Target, an RES domain-containing protein from Cytophagales (possibly a single domain of it): MLLYRLGKAPYISDTSGQGGLYYGGRWHKIGSQILYTAEHLSLAKLEVLANSPVLPRNYFALTLEIPDGTPFRQIDAADLPANWQQVPYPAELAEIGRAWLDEGRHWVLRVPSAHAPSEWNYLFNPLHPDHTRLLRTVTLEPHPFDARLK

Starting design, a 66-residue minibinder: MMLDDEEFEEFVKDARRDVKRNPDSPFAKELLELIDKAEKIGRKNLSKKERKRFEKLRRAFYFFNF

Computed backbone of the complex, before any changes:
Amino acid sequence: MLLYRLGKAPYISDTSGQGGLYYGGRWHKIGSQILYTAEHLSLAKLEVLANSPVLPRNYFALTLEIPDGTPFRQIDAADLPANWQQVPYPAELAEIGRAWLDEGRHWVLRVPSAHAPSEWNYLFNPLHPDHTRLLRTVTLEPHPFDARLK
Amino acid sequence: MMLDDEEFEEFVKDARRDVKRNPDSPFAKELLELIDKAEKIGRKNLSKKERKRFEKLRRAFYFFNF
């Protein structure tokens, strides 16, 4: 199955999740390696646009592939706090991600997108043995954002 | 300093925008302090240790995604 990230070169090609050592996110606490991907390129664009006050420039699309039927742990939106899509979002979301990473059983955590809750983001534990063994880079290409998107 | 002036200005805009997303990160705070100093005294006048630290924090900033 194909998965997508957007970001600046050369940093976007790094799949180690090392940014999480320095910055927290919706599904992780500072000090954890984690890699965020979206199930659709359009969803990855929504995630970037929601977090950028200006039109993104010099962005690349990284297309990744994992085997079909890869096991994952799933978080259902019905089991989340009612305010999980709000900004600021509840700290419980980052605790869910921390617990998944500390357990270390599943390589992949499948989470609902706050921007399109019927669609999925796929989070990776880069320390799981499958990460280097099964994660494949398919393409890395410049991805301009149309000026009408901001 | 590995960035040209345009790349530095773009990075500063990105980094200053991100304060709301990571208010509790000591690394985000340290990065902003180095940016403020670089703008005040000039990037070339940062110490060698400060320039190395700035580059490390800048790379970490761009490795981070939601």

The site had two main parts. Binder helix 1 ran past the target's basic K8 and R57 and its N51–P53 stretch, while helices 2 and 3 gathered around target Y22 and Y23, with helix 3 extending to target Y11, D14 and Q18. All the complexes were computer models, and the binding outcomes were predicted from them rather than measured. Each candidate was built on and compared with the best design so far, called the reference.

The first candidate carried R17->I in helix 1, where the arginine had rested against target S52 and P53. The substitution was predicted to be neutral and was not kept. Isoleucine touched only P53, suggesting that a nonpolar contact with the proline could stand in for the longer side chain.

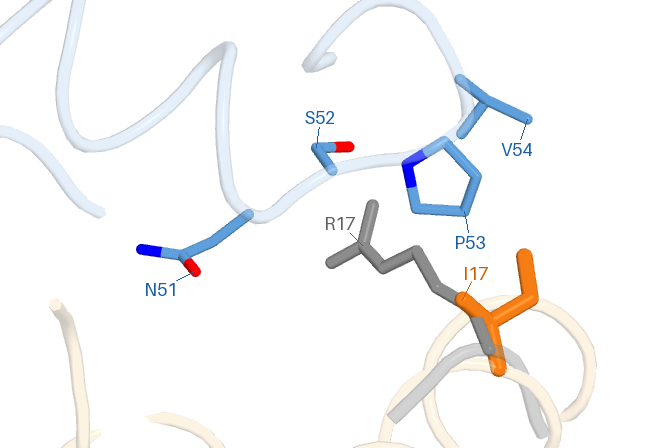
Binder R17->I beside target S52 and P53, with the old side chain gray, the new one orange and target residues blue. Dashes in these pictures mark polar contacts in a single prediction; a bond that most other predictions lack is treated as absent in the text.

In helix 3, F63->H replaced a ring that lay against target Y11, D14 and Q18. The prediction was neutral, leaving the reference unchanged. Histidine kept those neighbors and hydrogen-bonded to the Y11 backbone, while its own backbone bonded to target R5. These gains may only have repaid the cost of taking a polar ring out of water.

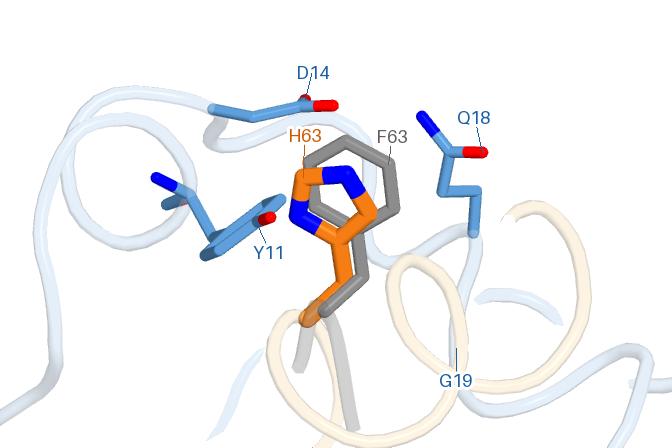
Binder F63->H with target Y11, D14, Q18 and G19.

R21->T + A28->I altered an arginine that met target N51 and an alanine that met target Y23. Together they were predicted to be neutral, and neither was retained. Threonine only grazed target N51 and Y89, while isoleucine stayed on Y23. Small gains elsewhere, including binder L57 against target Y22, perhaps offset the shorter reach at position 21.

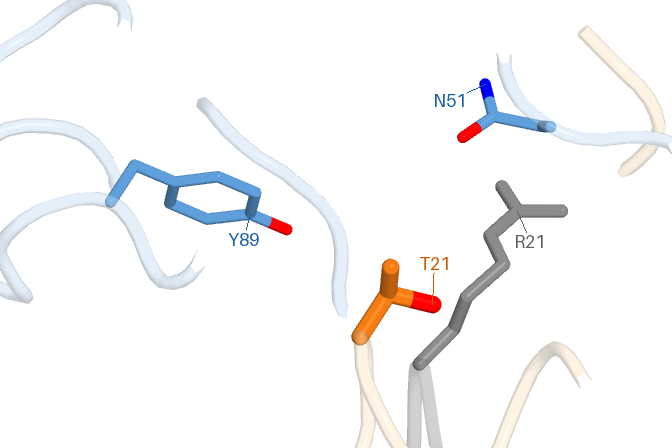
Binder R21->T near target N51 and Y89.

D14->N + K56->F changed two binder residues at the margins, which had just brushed target K8 and Y22, respectively. This pair was predicted to be beneficial and became the reference. The asparagine settled against target P53, the phenylalanine against Y22, and binder K13 reached target V54. Aromatic packing on the tyrosine was a plausible gain, but neither substitution was tested alone.

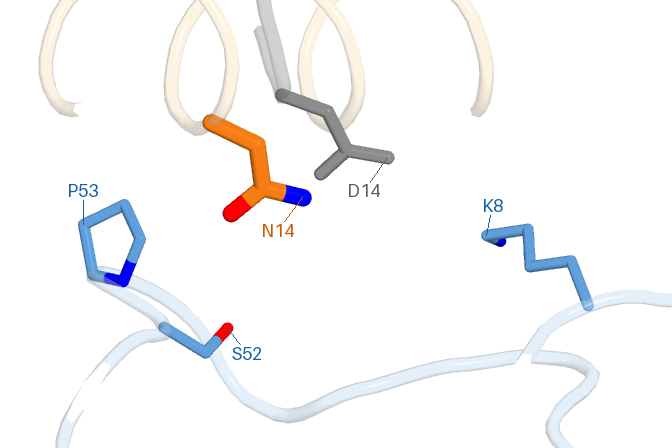
Binder D14->N with target K8, S52 and P53.

Binder F61 leaned on target Y23, and the next candidate made it aliphatic with F61->L. The predicted effect was neutral, so phenylalanine stayed. Leucine held the same contact, implying that a ring was not essential here. In helix 1, the salt bridges to target K8 and R57 disappeared without an evident net penalty.

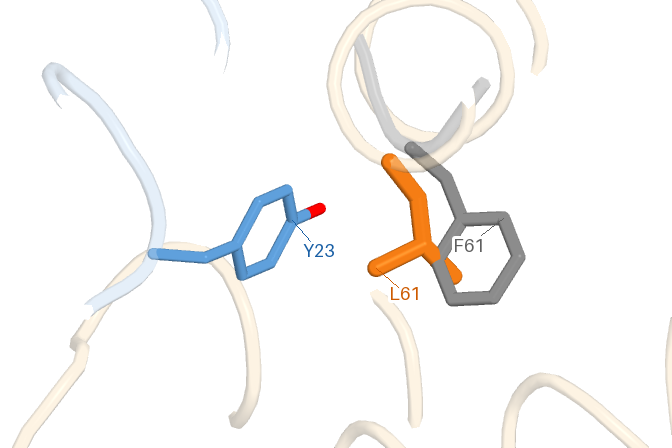
Binder F61->L next to target Y23.

R59->H + F66->R exchanged an arginine lying on target Y11 and the terminal phenylalanine, which touched target Y36, T37 and E47. The combination was predicted to be strongly deleterious and was discarded. The binder could no longer be placed reliably, so there were no new contacts to interpret and no way to divide the blame.

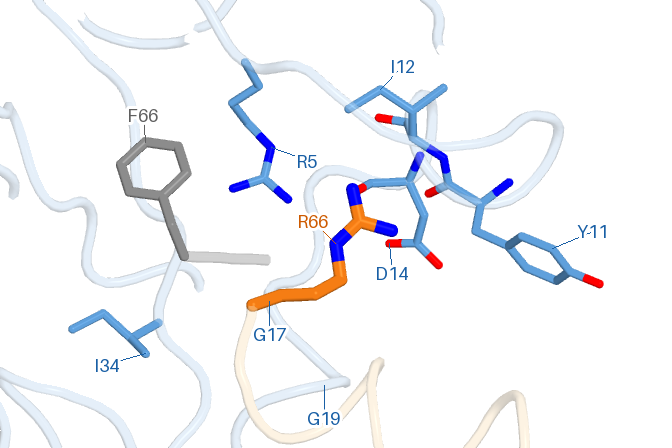
Binder F66->R, overlaid on the reference pose, with target R5, Y11, D14 and I34.

At the start of helix 2, F27->R put a charge where a ring had contacted target Y22 and I30. It was predicted to be deleterious, and the reference stood. Arginine kept Y22 but lost I30, and binder N22 and S25 lost their hydrogen bonds to the target backbone. Probably this patch preferred a broad hydrophobic side chain, which also steadied the adjoining binder loop.

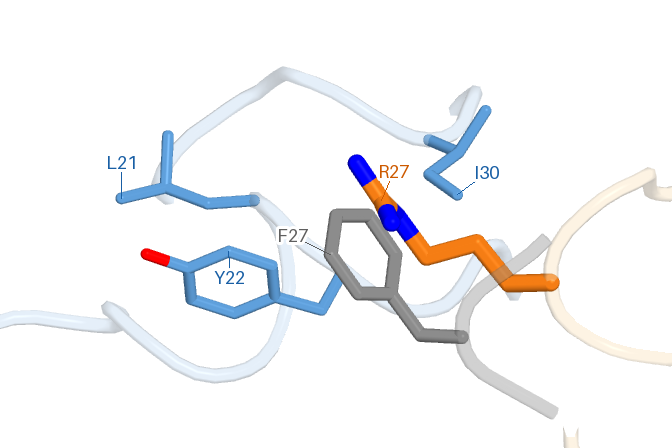
Binder F27->R with target L21, Y22 and I30.

E10->K + R21->H involved both ends of the helix 1 contact. The glutamate had formed a salt bridge with target K8, touched V54 and bonded to the R57 backbone; the arginine had hydrogen-bonded to target N51. A strongly deleterious prediction ruled the pair out. No trustworthy pose emerged. Placing lysine near target K8 and R57 could have caused repulsion, although the histidine might also have contributed.

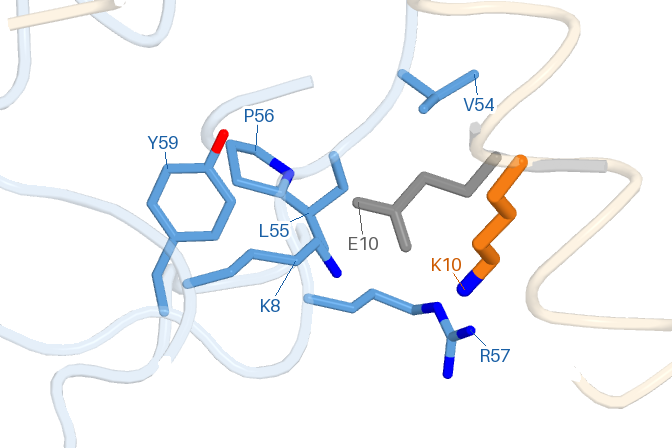
Binder E10->K, superimposed on the reference pose, near target K8, V54 and R57.

In N22->K + A60->V, the binder's loop asparagine had bonded to the backbone of target G24, and its alanine had sat against target Y22. The candidate was predicted to be deleterious and was dropped. Lysine scarcely reached G24, while valine remained on Y22. Either the disturbed loop contact or a branched side chain in helix 3 could have been responsible.

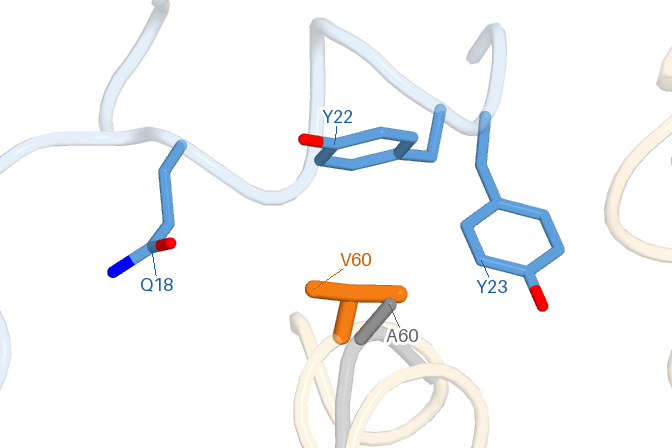
Binder A60->V with target Q18, Y22 and Y23.

F66->L trimmed the terminal residue that lay against target Y36, T37 and E47. This was predicted to be neutral and was not adopted. Leucine retained only Y36, while the backbone of binder N65 gained a hydrogen bond to target R5. The ring's wider contacts therefore seemed replaceable.

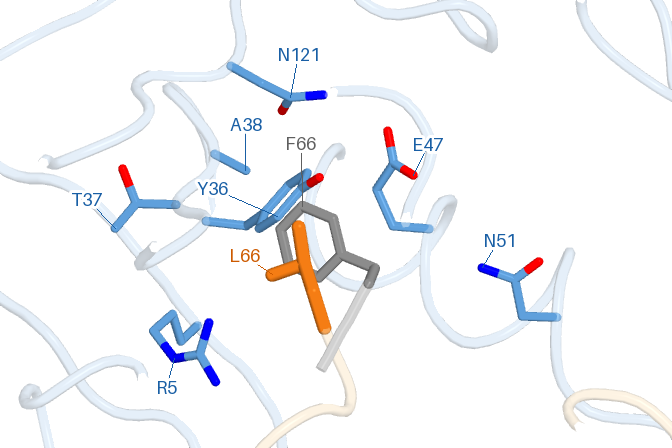
Binder F66->L with target R5, Y36, T37 and E47.

E10->M removed the carboxylate that engaged target K8 and the R57 backbone. The prediction was deleterious, so glutamate remained. Methionine lay along target V54 and P56 but made neither polar interaction, and binder R17 slipped off target P53. Hydrophobic contact apparently could not replace an acid beside this basic patch.

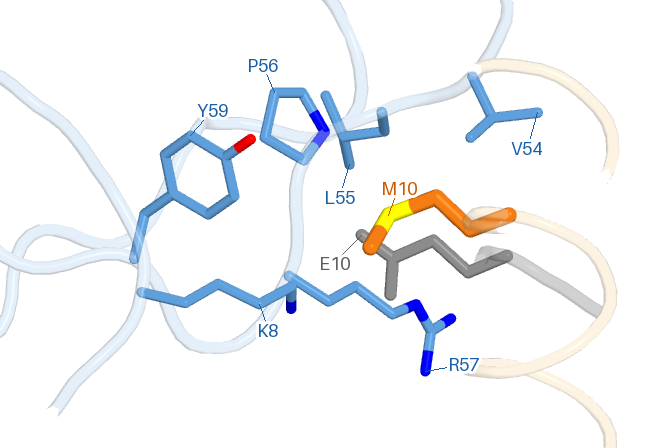
Binder E10->M with target K8, V54, P56 and R57.

F64->A cut away a helix 3 ring that had pressed against target G19, Y23 and G24. The substitution was predicted to be beneficial and was carried into the new reference. Alanine still touched G19 and Y23. Binder N65 now bonded to the backbone of target L6, and binder F66 left target E47 and reached G19 and G20. The smaller side chain probably gave the tail room to settle on this glycine-rich surface.

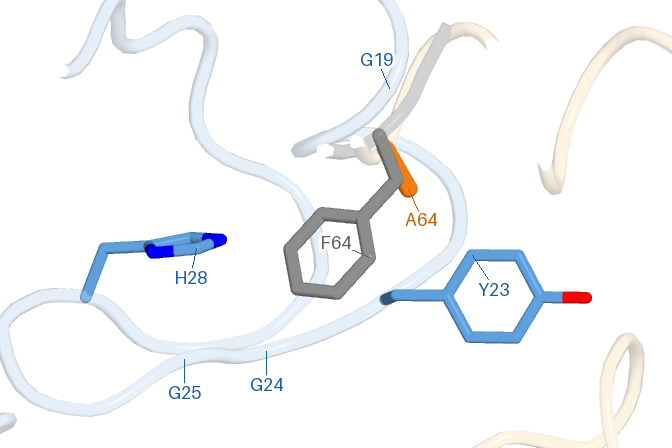
Binder F64->A with target G19, Y23, G24, G25 and H28.

Binder F66 now contacted target G19, G20, Y23, H28 and Y36, and F66->N made it small and polar. With a neutral prediction, the reference was unchanged. Asparagine moved to target R5 and I12, and binder N65 lost its bond to target L6. The tail seemed to have several comparable resting places.

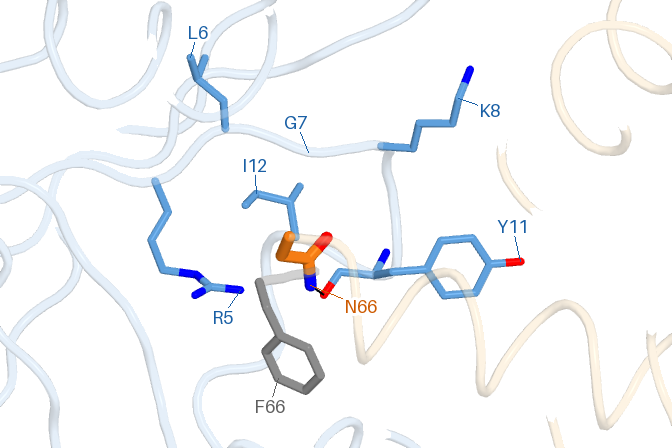
Binder F66->N near target R5, L6 and I12, with the old binder laid onto the new pose.

R21->K conserved the charge of a residue that both touched and hydrogen-bonded to target N51. The exchange was predicted to be neutral and was set aside. Lysine preserved the hydrogen bond, though the earlier threonine candidate suggested that this position was fairly tolerant anyway.

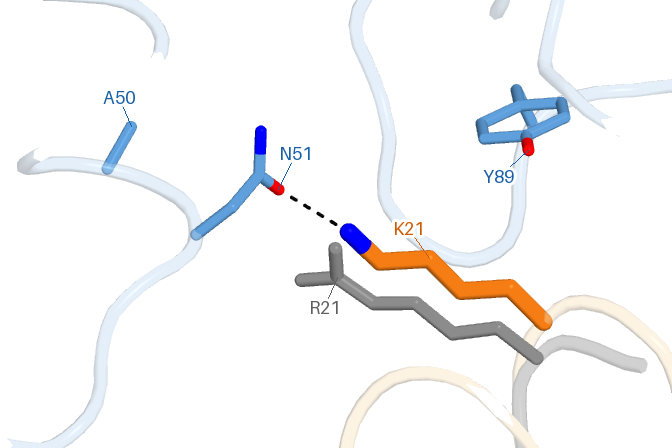
Binder R21->K with target A50, N51 and Y89.

E7->K + S25->L reversed a charge at the fringe of target R57 and N58 and replaced a serine bonded to the backbone of target Y22. The pair was predicted to be severely deleterious and went no further. Without a dependable pose, the cause remained open: lysine might have been repelled by the basic patch, and leucine had no hydroxyl for the loop's hydrogen bond.

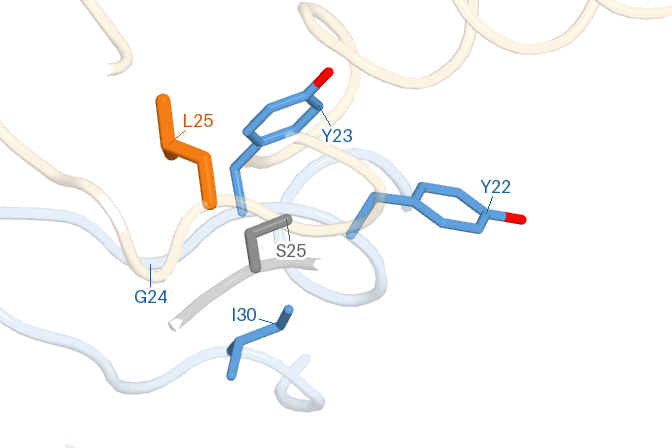
Binder S25->L, placed on the reference pose, with target Y22, Y23, G24 and I30.

F27->W enlarged the ring resting on target Y22 and I30. Its predicted effect was neutral, and phenylalanine was retained. Tryptophan reached both residues, as arginine had not, consistent with a need for hydrophobic coverage that extra size did not improve.

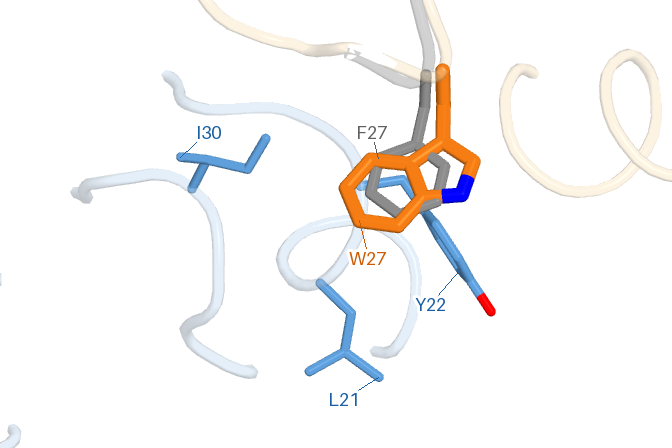
Binder F27->W with target L21, Y22 and I30.

S25->W + R58->F put aromatics in place of residues that hydrogen-bonded to the target's Y22 backbone and to its Y11, respectively. This candidate was predicted to be deleterious and was rejected. Tryptophan kept a bond to Y22 and touched target Y23, but binder N22 lost its hold on target Y23 and G24. Phenylalanine met Y11 without a hydrogen bond. Loop crowding and the lost bond to Y11 were both possible causes.

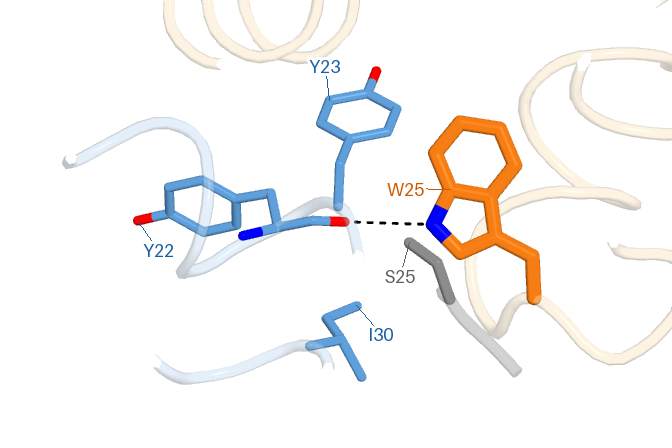
Binder S25->W with target Y22, Y23 and I30.

F63->Q introduced a flexible amide where the ring had covered target Y11, D14 and Q18. It was predicted to be strongly beneficial and became the reference. Glutamine hydrogen-bonded to target D14, binder E55 to target Y11, and the backbone of binder L57 to target Y23. Meanwhile binder N22 lost its bond to target G24, and binder R58 approached the like-charged target K8. Glutamine probably suited the aspartate better than phenylalanine or histidine, neither of which had bonded to it, although histidine was tried on an earlier reference.

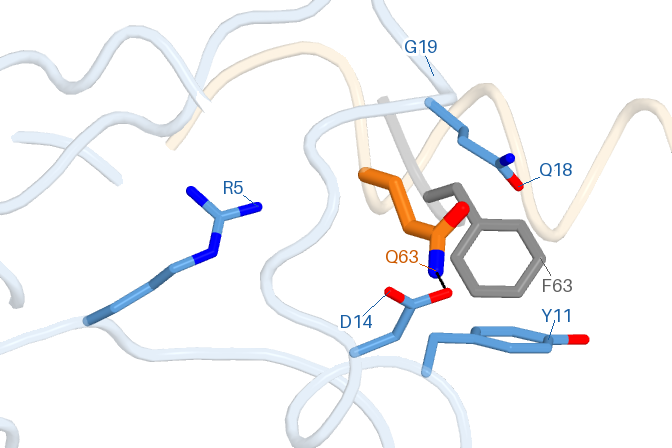
Binder F63->Q with target R5, Y11, D14 and Q18.

That candidate was the best overall, combining D14->N + K56->F + F63->Q + F64->A, and it was predicted to bind far better than the starting design.

Final design: MMLDDEEFEEFVKNARRDVKRNPDSPFAKELLELIDKAEKIGRKNLSKKERKRFEFLRRAFYQANF

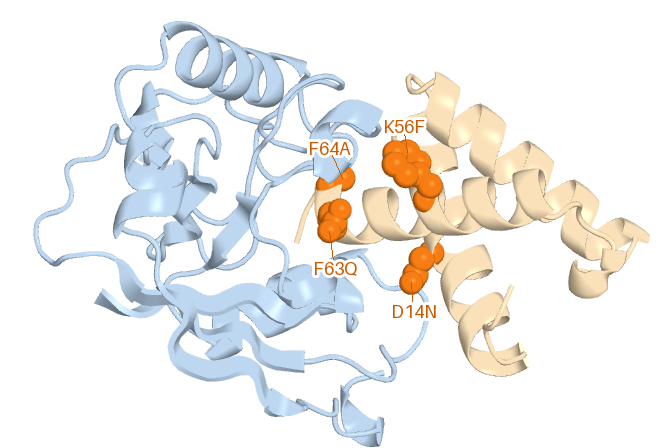
The whole final complex, with the target pale blue, the binder pale orange and side chains that differ from the start as orange spheres.

The predictions favored a binder that met each part of this site with different chemistry. Facing target K8 and R57, they favored acids in helix 1, most clearly binder E10, with E6 and E7 also forming salt bridges in the final model. Around target Y22, Y23 and I30, they favored hydrophobic cover: an aromatic at binder position 27, phenylalanine or leucine at 61, and F56, whose benefit was seen only together with binder N14. At the end of helix 3, large rings gave way to glutamine at 63, partnering target D14, and alanine at 64, against the glycine-rich surface.

Binder positions 17, 21 and 66 allowed some variation. The clearest things to avoid were losing the acid at 10 and putting arginine at 27. Lysine at 7 or 10, larger residues at 22, 25 or 60, phenylalanine at 58, and histidine at 59 with arginine at 66 also appeared in disfavored candidates, but only in pairs, so their individual costs remained uncertain.